Reading a nanobody interface through its substitutions

The target is a bacterial protein containing a polymerase nucleotidyl transferase domain, and the binder is a nanobody. All structures here are computed, and every gain or loss in binding comes from prediction, not experiment.

Target sequence: MDKAKIETILKELKERLTEIYGEDLIEIVLYGSYARGEASEDSDIDIFVLLKKVKNPFKERQKFAQIVWELSLKNDIVISALPVEYEQFQNKSLPIFCQAREEGVMI

Starting nanobody: QVQLQESGGGLVQPGGSLRLSCAASGSISSINTMGWYRQPPGKQREWVATINRYDITIYADSVKGRFAISRDNAKNTVYLQMNDLKPEDTAVYYCNARDIFDQSWGQGTQVTVSS

Backbone model:
Amino acid sequence: MDKAKIETILKELKERLTEIYGEDLIEIVLYGSYARGEASEDSDIDIFVLLKKVKNPFKERQKFAQIVWELSLKNDIVISALPVEYEQFQNKSLPIFCQAREEGVMI
Amino acid sequence: QVQLQESGGGLVQPGGSLRLSCAASGSISSINTMGWYRQPPGKQREWVATINRYDITIYADSVKGRFAISRDNAKNTVYLQMNDLKPEDTAVYYCNARDIFDQSWGQGTQVTVSS
């Protein structure tokens, strides 16, 4: 999948998320194989959705699950989008957050 | 496609300060993510700080509270203000710009913190 198509998909995702969250959306961060330049045809697009507050990650994910599903089906890809509180992303030492901070591409 | 040039490195005593600069040129319109990495003597390159075009910043734990990354919108330049420098901050500091599938590195600038 070429860079221009990924950028178009992620731009649309960010626009749709901004409609839901407004200023509560801090950023979306692309991580994983796409961020490393190692993605193949079968690779997932791995995204953290950084928000000001996340009380319940499962309920938060449900707020945008349909958007992610629609974009995934429309473009015949798999988007893995997880909501994360920005302060936790900054401060927690979980391996996946560390990797995303070091390798991630902000959109 | 993006060219990066670092400057501002040098020799400084422990507790001192330095400000690094990274000027970006070339195909910069698509670049949202810029940052600093460092390679200490005999060690692997490690991440230091990242900033996006909207001034969202993130820092490695080892530099939080001492280093500050910032940008100048008019000059396409990213800065790293380094305060309270310690011998373990001695490294070659590299500027990085990243995009989907792509990244660019500068040539590096040496920072030495020594008595």

Residues are numbered sequentially along each chain, without an antibody numbering scheme. The starting design uses all three binding loops. CDR1 hydrogen-bonds to the backbone of target Met106 and Ile107. CDR2 runs from the target's strand residues Ile26 and Glu27 to helical Tyr86, Phe89 and Gln90, while CDR3 lies against target Lys3, Ile6, Glu7 and Leu30. The framework adds Trp47, resting on target Arg101 and Glu102.

Each round makes substitutions in the best nanobody so far, called the reference, and is compared with it.

Round 1. Ile58Val in CDR2 is paired with Arg98Tyr in CDR3. Ile58 packs against target Phe89, Gln90, Arg101 and Met106, and Arg98 hydrogen-bonds to the backbone of target Glu103. The pair comes out behind in the prediction, with no reliable binding pose. A smaller side chain at 58 may leave a gap, but either change could be responsible.

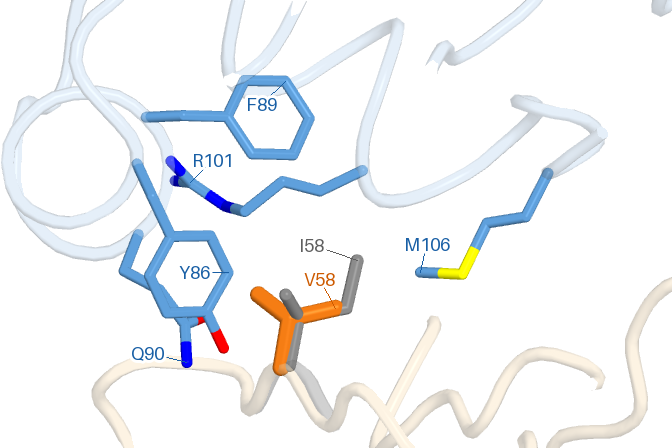
Ile58Val, overlaid on the reference pose near target Phe89, Gln90, Arg101 and Met106, with the old side chain gray, the new one orange and target residues blue. Throughout, dashed lines are the polar contacts of just the one model drawn; the description keeps to bonds found in a majority of the models.

Round 2. Thr33Arg in CDR1 accompanies Ile100Leu in CDR3. Thr33 hydrogen-bonds to the backbone of target Met106, while Ile100 rests on target Ile6, Glu7 and Leu30. Together they are predicted to destabilize the complex. The variant's placement is uncertain, so crowding by the long arginine is only a guess.

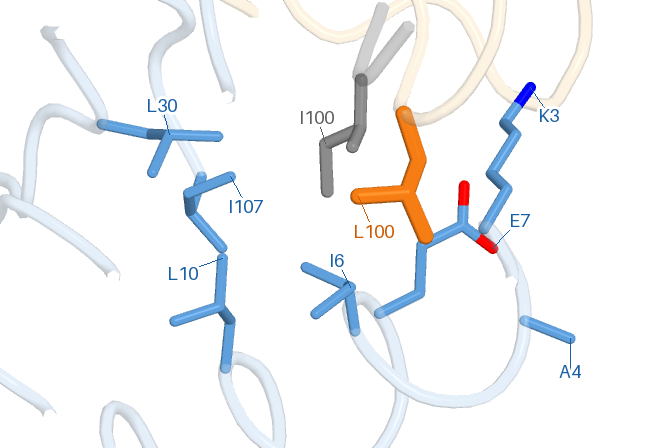
Ile100Leu, overlaid on the reference pose near target Ile6, Glu7 and Leu30.

Round 3. Thr57Leu and Ile58Asp alter neighbors in CDR2. Thr57 binds target Tyr86 and Gln90 through its backbone, and Ile58 covers the patch around target Phe89 and Met106. The prediction puts this variant behind and gives it no dependable pose. Burying a carboxylate on a largely nonpolar patch is plausibly costly, though its effect cannot be separated from the leucine's.

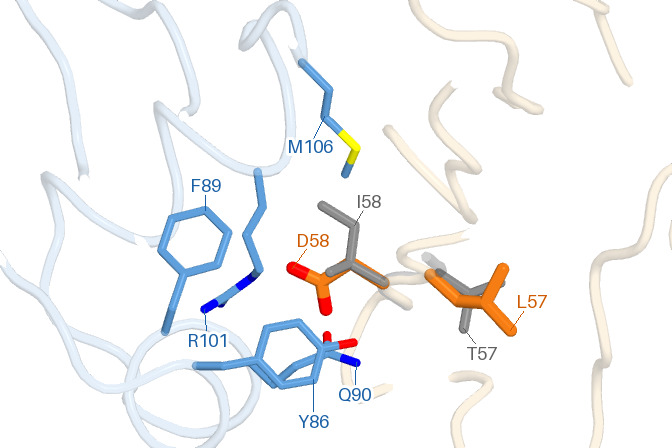
Ile58Asp and Thr57Leu, overlaid on the reference pose near target Tyr86, Phe89, Gln90 and Met106.

Round 4. Ile58Val and Ile100Leu now come together, replacing the isoleucines that touch target Phe89 and Ile6, respectively. This combination also comes out behind in the prediction, without a trustworthy pose. Both changes preserve hydrophobicity, which suggests that size or shape matters at one or both sites.

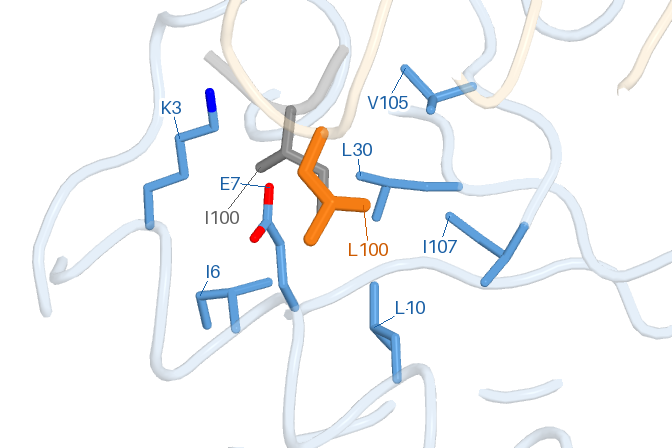
Ile100Leu near target Ile6, Glu7 and Leu30.

Round 5. Ile58Leu is combined with Tyr59Arg. Ile58 sits on the target's Phe89 patch, whereas Tyr59 only grazes target Gln90. The pair is predicted to stabilize the complex and becomes the reference. Leu58 keeps contact with target Phe89 and Arg101. Arg59 lies along target Gln90, bonds to it through its own backbone, and hydrogen-bonds to target Asn91, although binder Lys64 loses its bond to Gln90. The new polar contacts probably help, but this round cannot divide the credit.

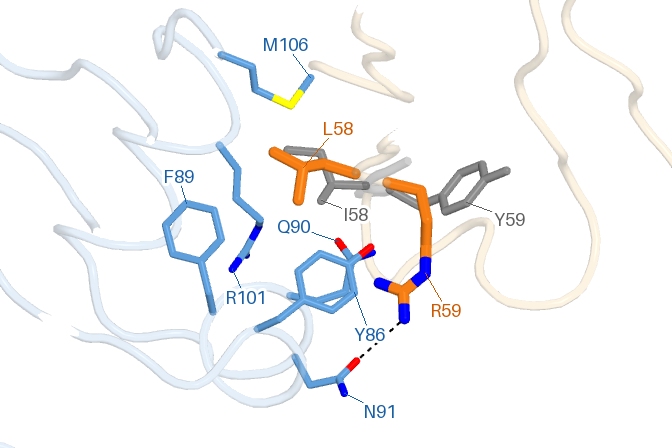
Ile58Leu and Tyr59Arg near target Phe89, Gln90, Asn91 and Arg101.

Round 6. Thr50Phe enlarges a CDR2 residue that lightly touches target Arg101 and Met106. It comes out far behind in the prediction, and no convincing pose emerges. A lightly contacting residue can still be tightly enclosed, and there is probably no room here for a ring.

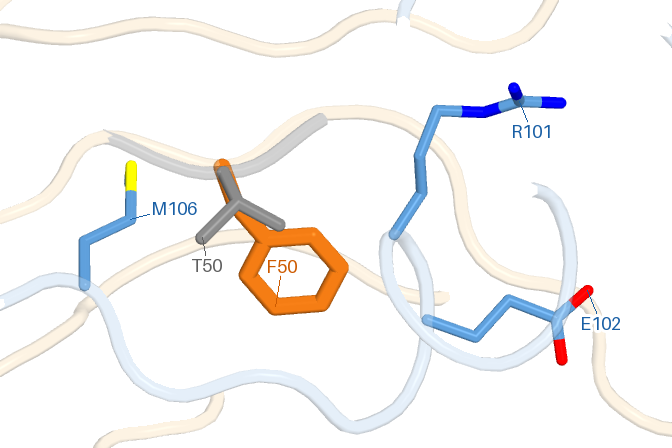
Thr50Phe, overlaid on the reference pose near target Arg101, Glu102 and Met106.

Round 7. Ile100Leu is tested alone, at the site facing target Ile6, Glu7 and Leu30. The substitution is predicted to destabilize the complex. Leu100 keeps all three partners and adds target Lys3, so the contacts do not explain the loss. Its different branching may fit less comfortably.

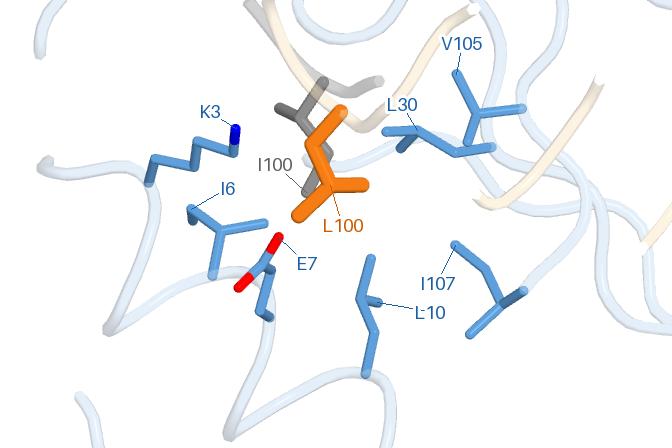
Ile100Leu among target Lys3, Ile6, Glu7 and Leu30.

Round 8. Ile56Met and Leu58His change two hydrophobic CDR2 residues. In the reference, Ile56 touches target Ile26 and Met106, and Leu58 touches target Phe89 and Arg101. The prediction leaves the variant far behind, with its pose unresolved. A polar imidazole may suit this patch poorly, and a flexible methionine may contribute too.

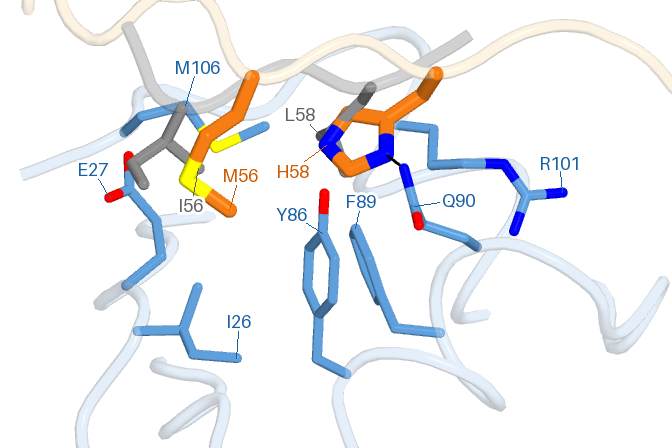
Leu58His and Ile56Met near target Ile26, Phe89, Arg101 and Met106.

Round 9. Ser30Arg puts a positive charge in CDR1, where serine just brushes target Lys3. It comes out behind in the prediction. Arg30 forms a salt bridge with target Glu7 but also approaches the positive Lys3. Elsewhere, binder Arg59 loses its backbone bond to target Gln90, and binder Ile56 leaves target Met106. Repulsion and these shifts may outweigh the bridge.

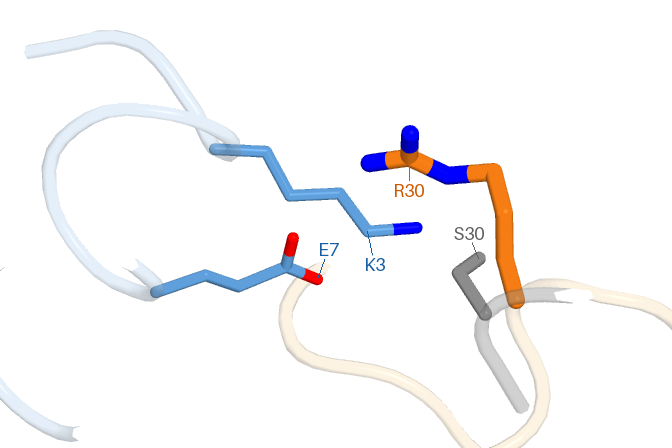
Ser30Arg near target Lys3 and Glu7.

Round 10. Ser30Asp brings a negative charge to the same position near target Lys3. Predicted binding is essentially unchanged, and the reference stays. Asp30 finds no lasting partner and probably faces solvent. Binder Ile56 again leaves target Met106, apparently at little cost.

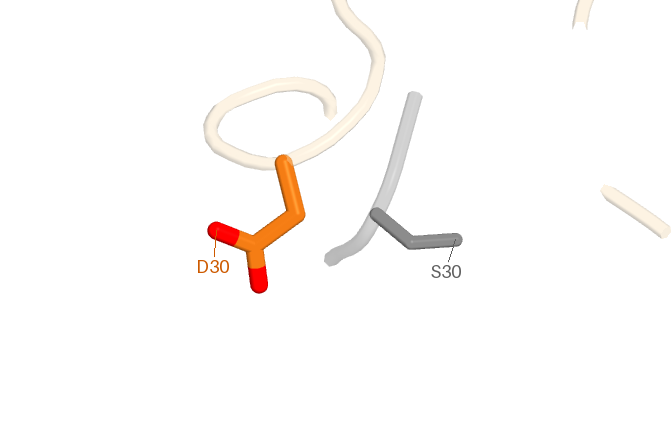
Ser30Asp, with the reference overlaid on the new pose and no target residue close enough to draw.

Round 11. Arg59Asn shortens the CDR2 residue that hydrogen-bonds to target Gln90 and Asn91. The change is predicted to destabilize the complex. Asn59 only skims Gln90, and both bonds disappear. Polarity alone seems insufficient without arginine's reach, which supports a role for Arg59 in the gain of round 5.

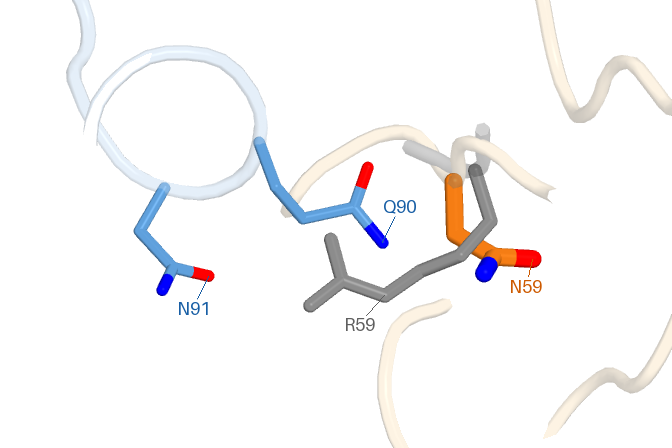
Arg59Asn near target Gln90 and Asn91.

Round 12. Tyr54Asp replaces a CDR2 ring in glancing contact with target Lys14, Glu27 and Ile107. This variant comes out far ahead in the prediction and is carried forward as the reference. Asp54 has no persistent target contact, so the contacts leave the gain unexplained. Removing an awkward ring, or favoring the loop's bound shape, might account for it.

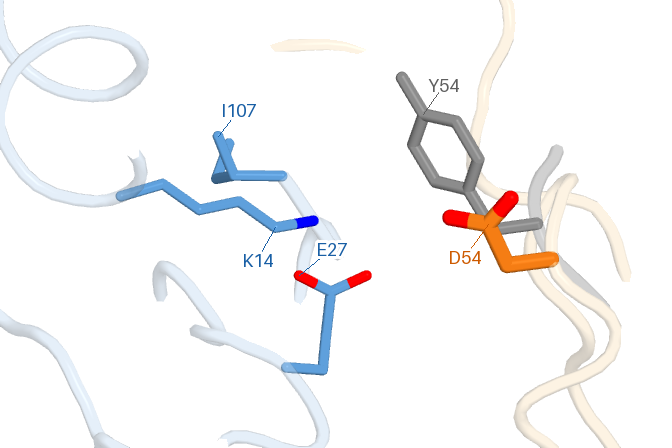
Tyr54Asp near target Lys14, Glu27 and Ile107.

Round 13. Ile100Phe introduces an aromatic ring where isoleucine meets target Ile6, Glu7 and Leu30. It is predicted to stabilize the complex and gives the new reference. Phe100 packs against target Glu7 and Ile107. Binder Thr33 and Leu58 gain packing on target Met106, and binder Arg59 adds a bond to target Gln90, while binder Asn32, Thr33 and Tyr37 each lose a bond to the target backbone. The ring may permit a snugger overall seating that leucine could not provide.

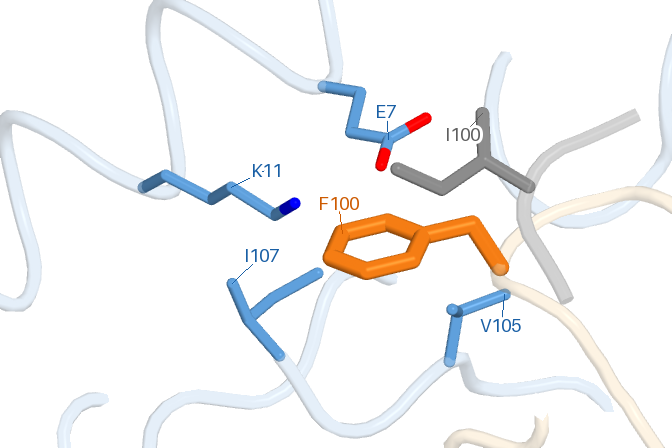
Ile100Phe near target Glu7, Val105 and Ile107, with the earlier reference overlaid on the new pose.

Round 14. Asn52Trp changes a CDR2 residue that hydrogen-bonds to target Glu27 and rests on target Met106. The prediction places it far behind. Trp52 touches target Glu27, Val29, Leu50 and Met106 but lacks the hydrogen bond, and binder Thr33, Thr50 and Leu58 all lose Met106. The bulky indole probably gains its contacts at its neighbors' expense.

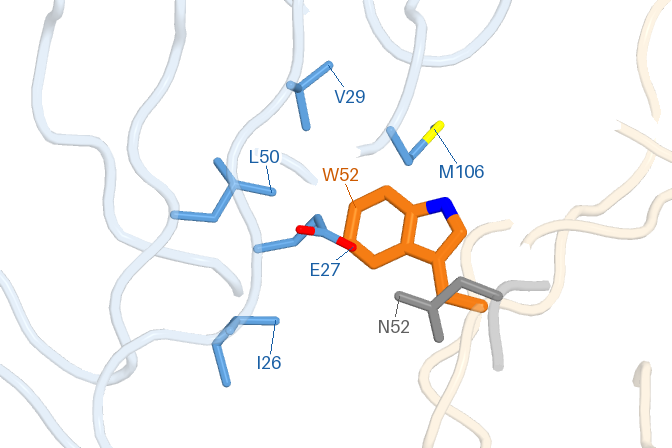
Asn52Trp among target Glu27, Val29, Leu50 and Met106.

Round 15. Asn52Glu makes that same partner of target Glu27 and Met106 acidic. It is predicted to destabilize the complex greatly, and no reliable pose is found. The likely cause is that a hydrogen-bond donor gives way to a negative charge facing another carboxylate.

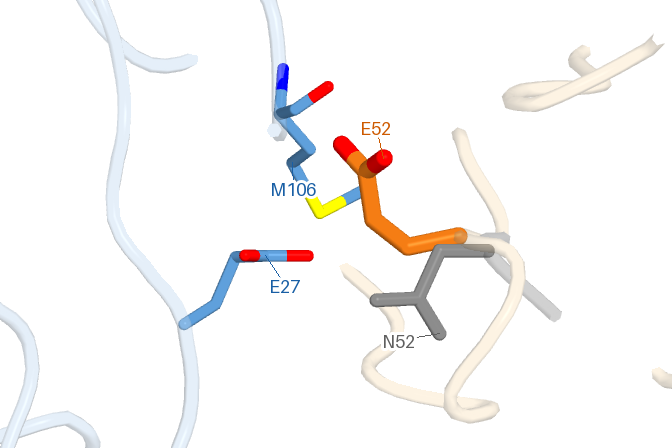
Asn52Glu, overlaid on the reference pose near target Glu27 and Met106.

Round 16. Asp99Tyr removes a CDR3 negative charge that lies close to target Glu7, itself negative. The variant comes out behind in the prediction. Tyr99 packs against Glu7 and hydrogen-bonds to both it and target Lys11, so the contacts look better and do not account for the result. Aspartate may help shape the loop.

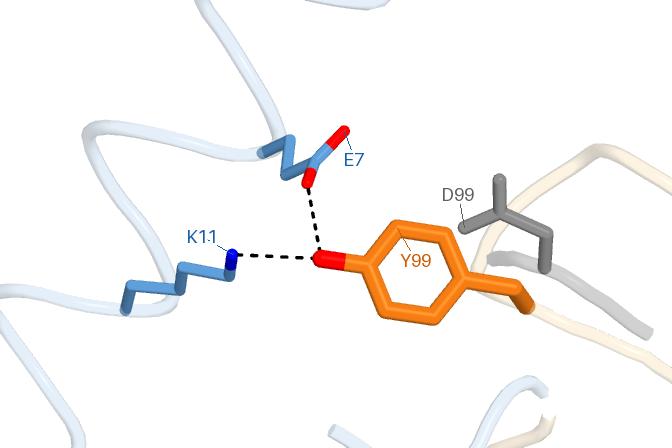
Asp99Tyr near target Glu7 and Lys11.

Round 17. Ile56Asn is paired with Arg59Asn. Ile56 now rests on target Ile26 and Tyr86, while Arg59 hydrogen-bonds to target Gln90, Asn91 and Arg101. A large destabilization of the complex is predicted. Asn56 retains only Ile26, and Asn59 makes just fleeting contact with Gln90 and Arg101. Arg59Asn was already unfavorable alone, and lost hydrophobic cover at 56 may add to the cost.

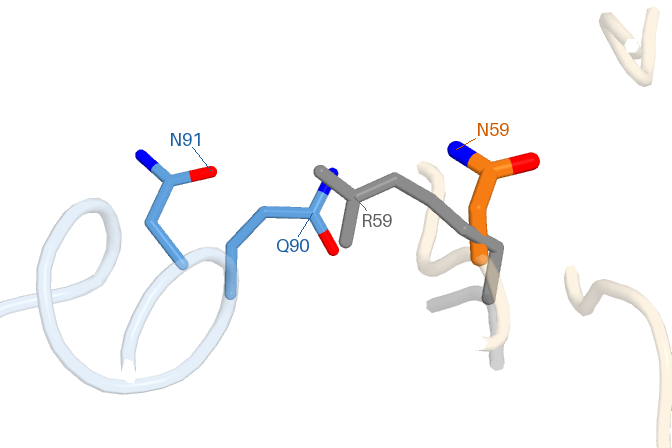
Arg59Asn near target Gln90 and Asn91.

Round 18. Asn52Ile and Arg59Tyr replace the hydrogen-bonding partners of target Glu27 and of target Gln90 and Asn91. The pair comes out far behind in the prediction. Ile52 touches target Glu27 and Met106 without a hydrogen bond, and Tyr59 scarcely reaches target Arg101. Binder Arg53 gains a salt bridge to Glu27, but binder Thr33, Thr50 and Leu58 lose Met106. Giving up both polar anchors is a likely cause, though their shares are unknown.

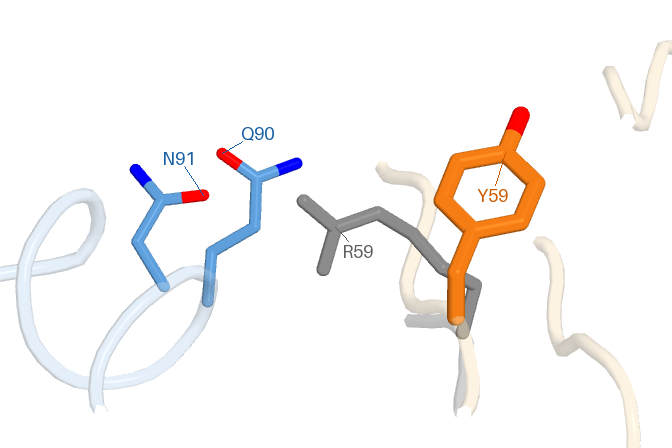
Arg59Tyr near target Gln90 and Asn91.

The best design overall is the reference from round 13, carrying Tyr54Asp, Ile58Leu, Tyr59Arg and Ile100Phe. It comes out far ahead of the start in the prediction, with a confidently modelled interface.

Final nanobody: QVQLQESGGGLVQPGGSLRLSCAASGSISSINTMGWYRQPPGKQREWVATINRDDITLRADSVKGRFAISRDNAKNTVYLQMNDLKPEDTAVYYCNARDFFDQSWGQGTQVTVSS

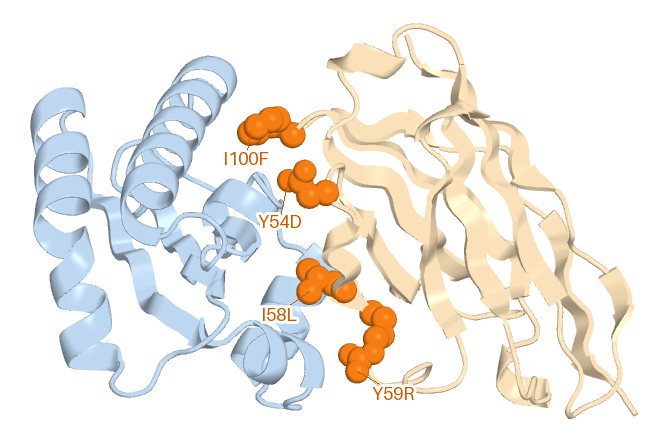
The final complex, with the target pale blue, the binder pale orange and the substituted side chains as orange spheres.

The predictions favor an interface centered on target Met106, surrounded by binder Thr33, Thr50, Asn52 and Leu58. Position 50 appears to need a small side chain, and position 52 a compact, neutral donor for target Glu27. Aliphatic Ile56 and Leu58 suit the surface formed by target Ile26, Tyr86 and Phe89, though they were varied only in pairs of substitutions. Position 59 favors arginine, long enough to bond with target Gln90 and Asn91. In CDR3, phenylalanine is preferred at 100, against target Glu7 and Ile107, while binder Phe101 covers target Ile6 and Leu30. Aspartate is favored over tyrosine at both 54 and 99, for reasons the contacts do not reveal.

The predictions argue against bulky rings at 50 or 52, an acid at 52, asparagine at 59, leucine at 100 and arginine at 30. They also caution against judging a substitution by its added contacts alone, since these can come at the expense of the fit around target Met106 and Gln90.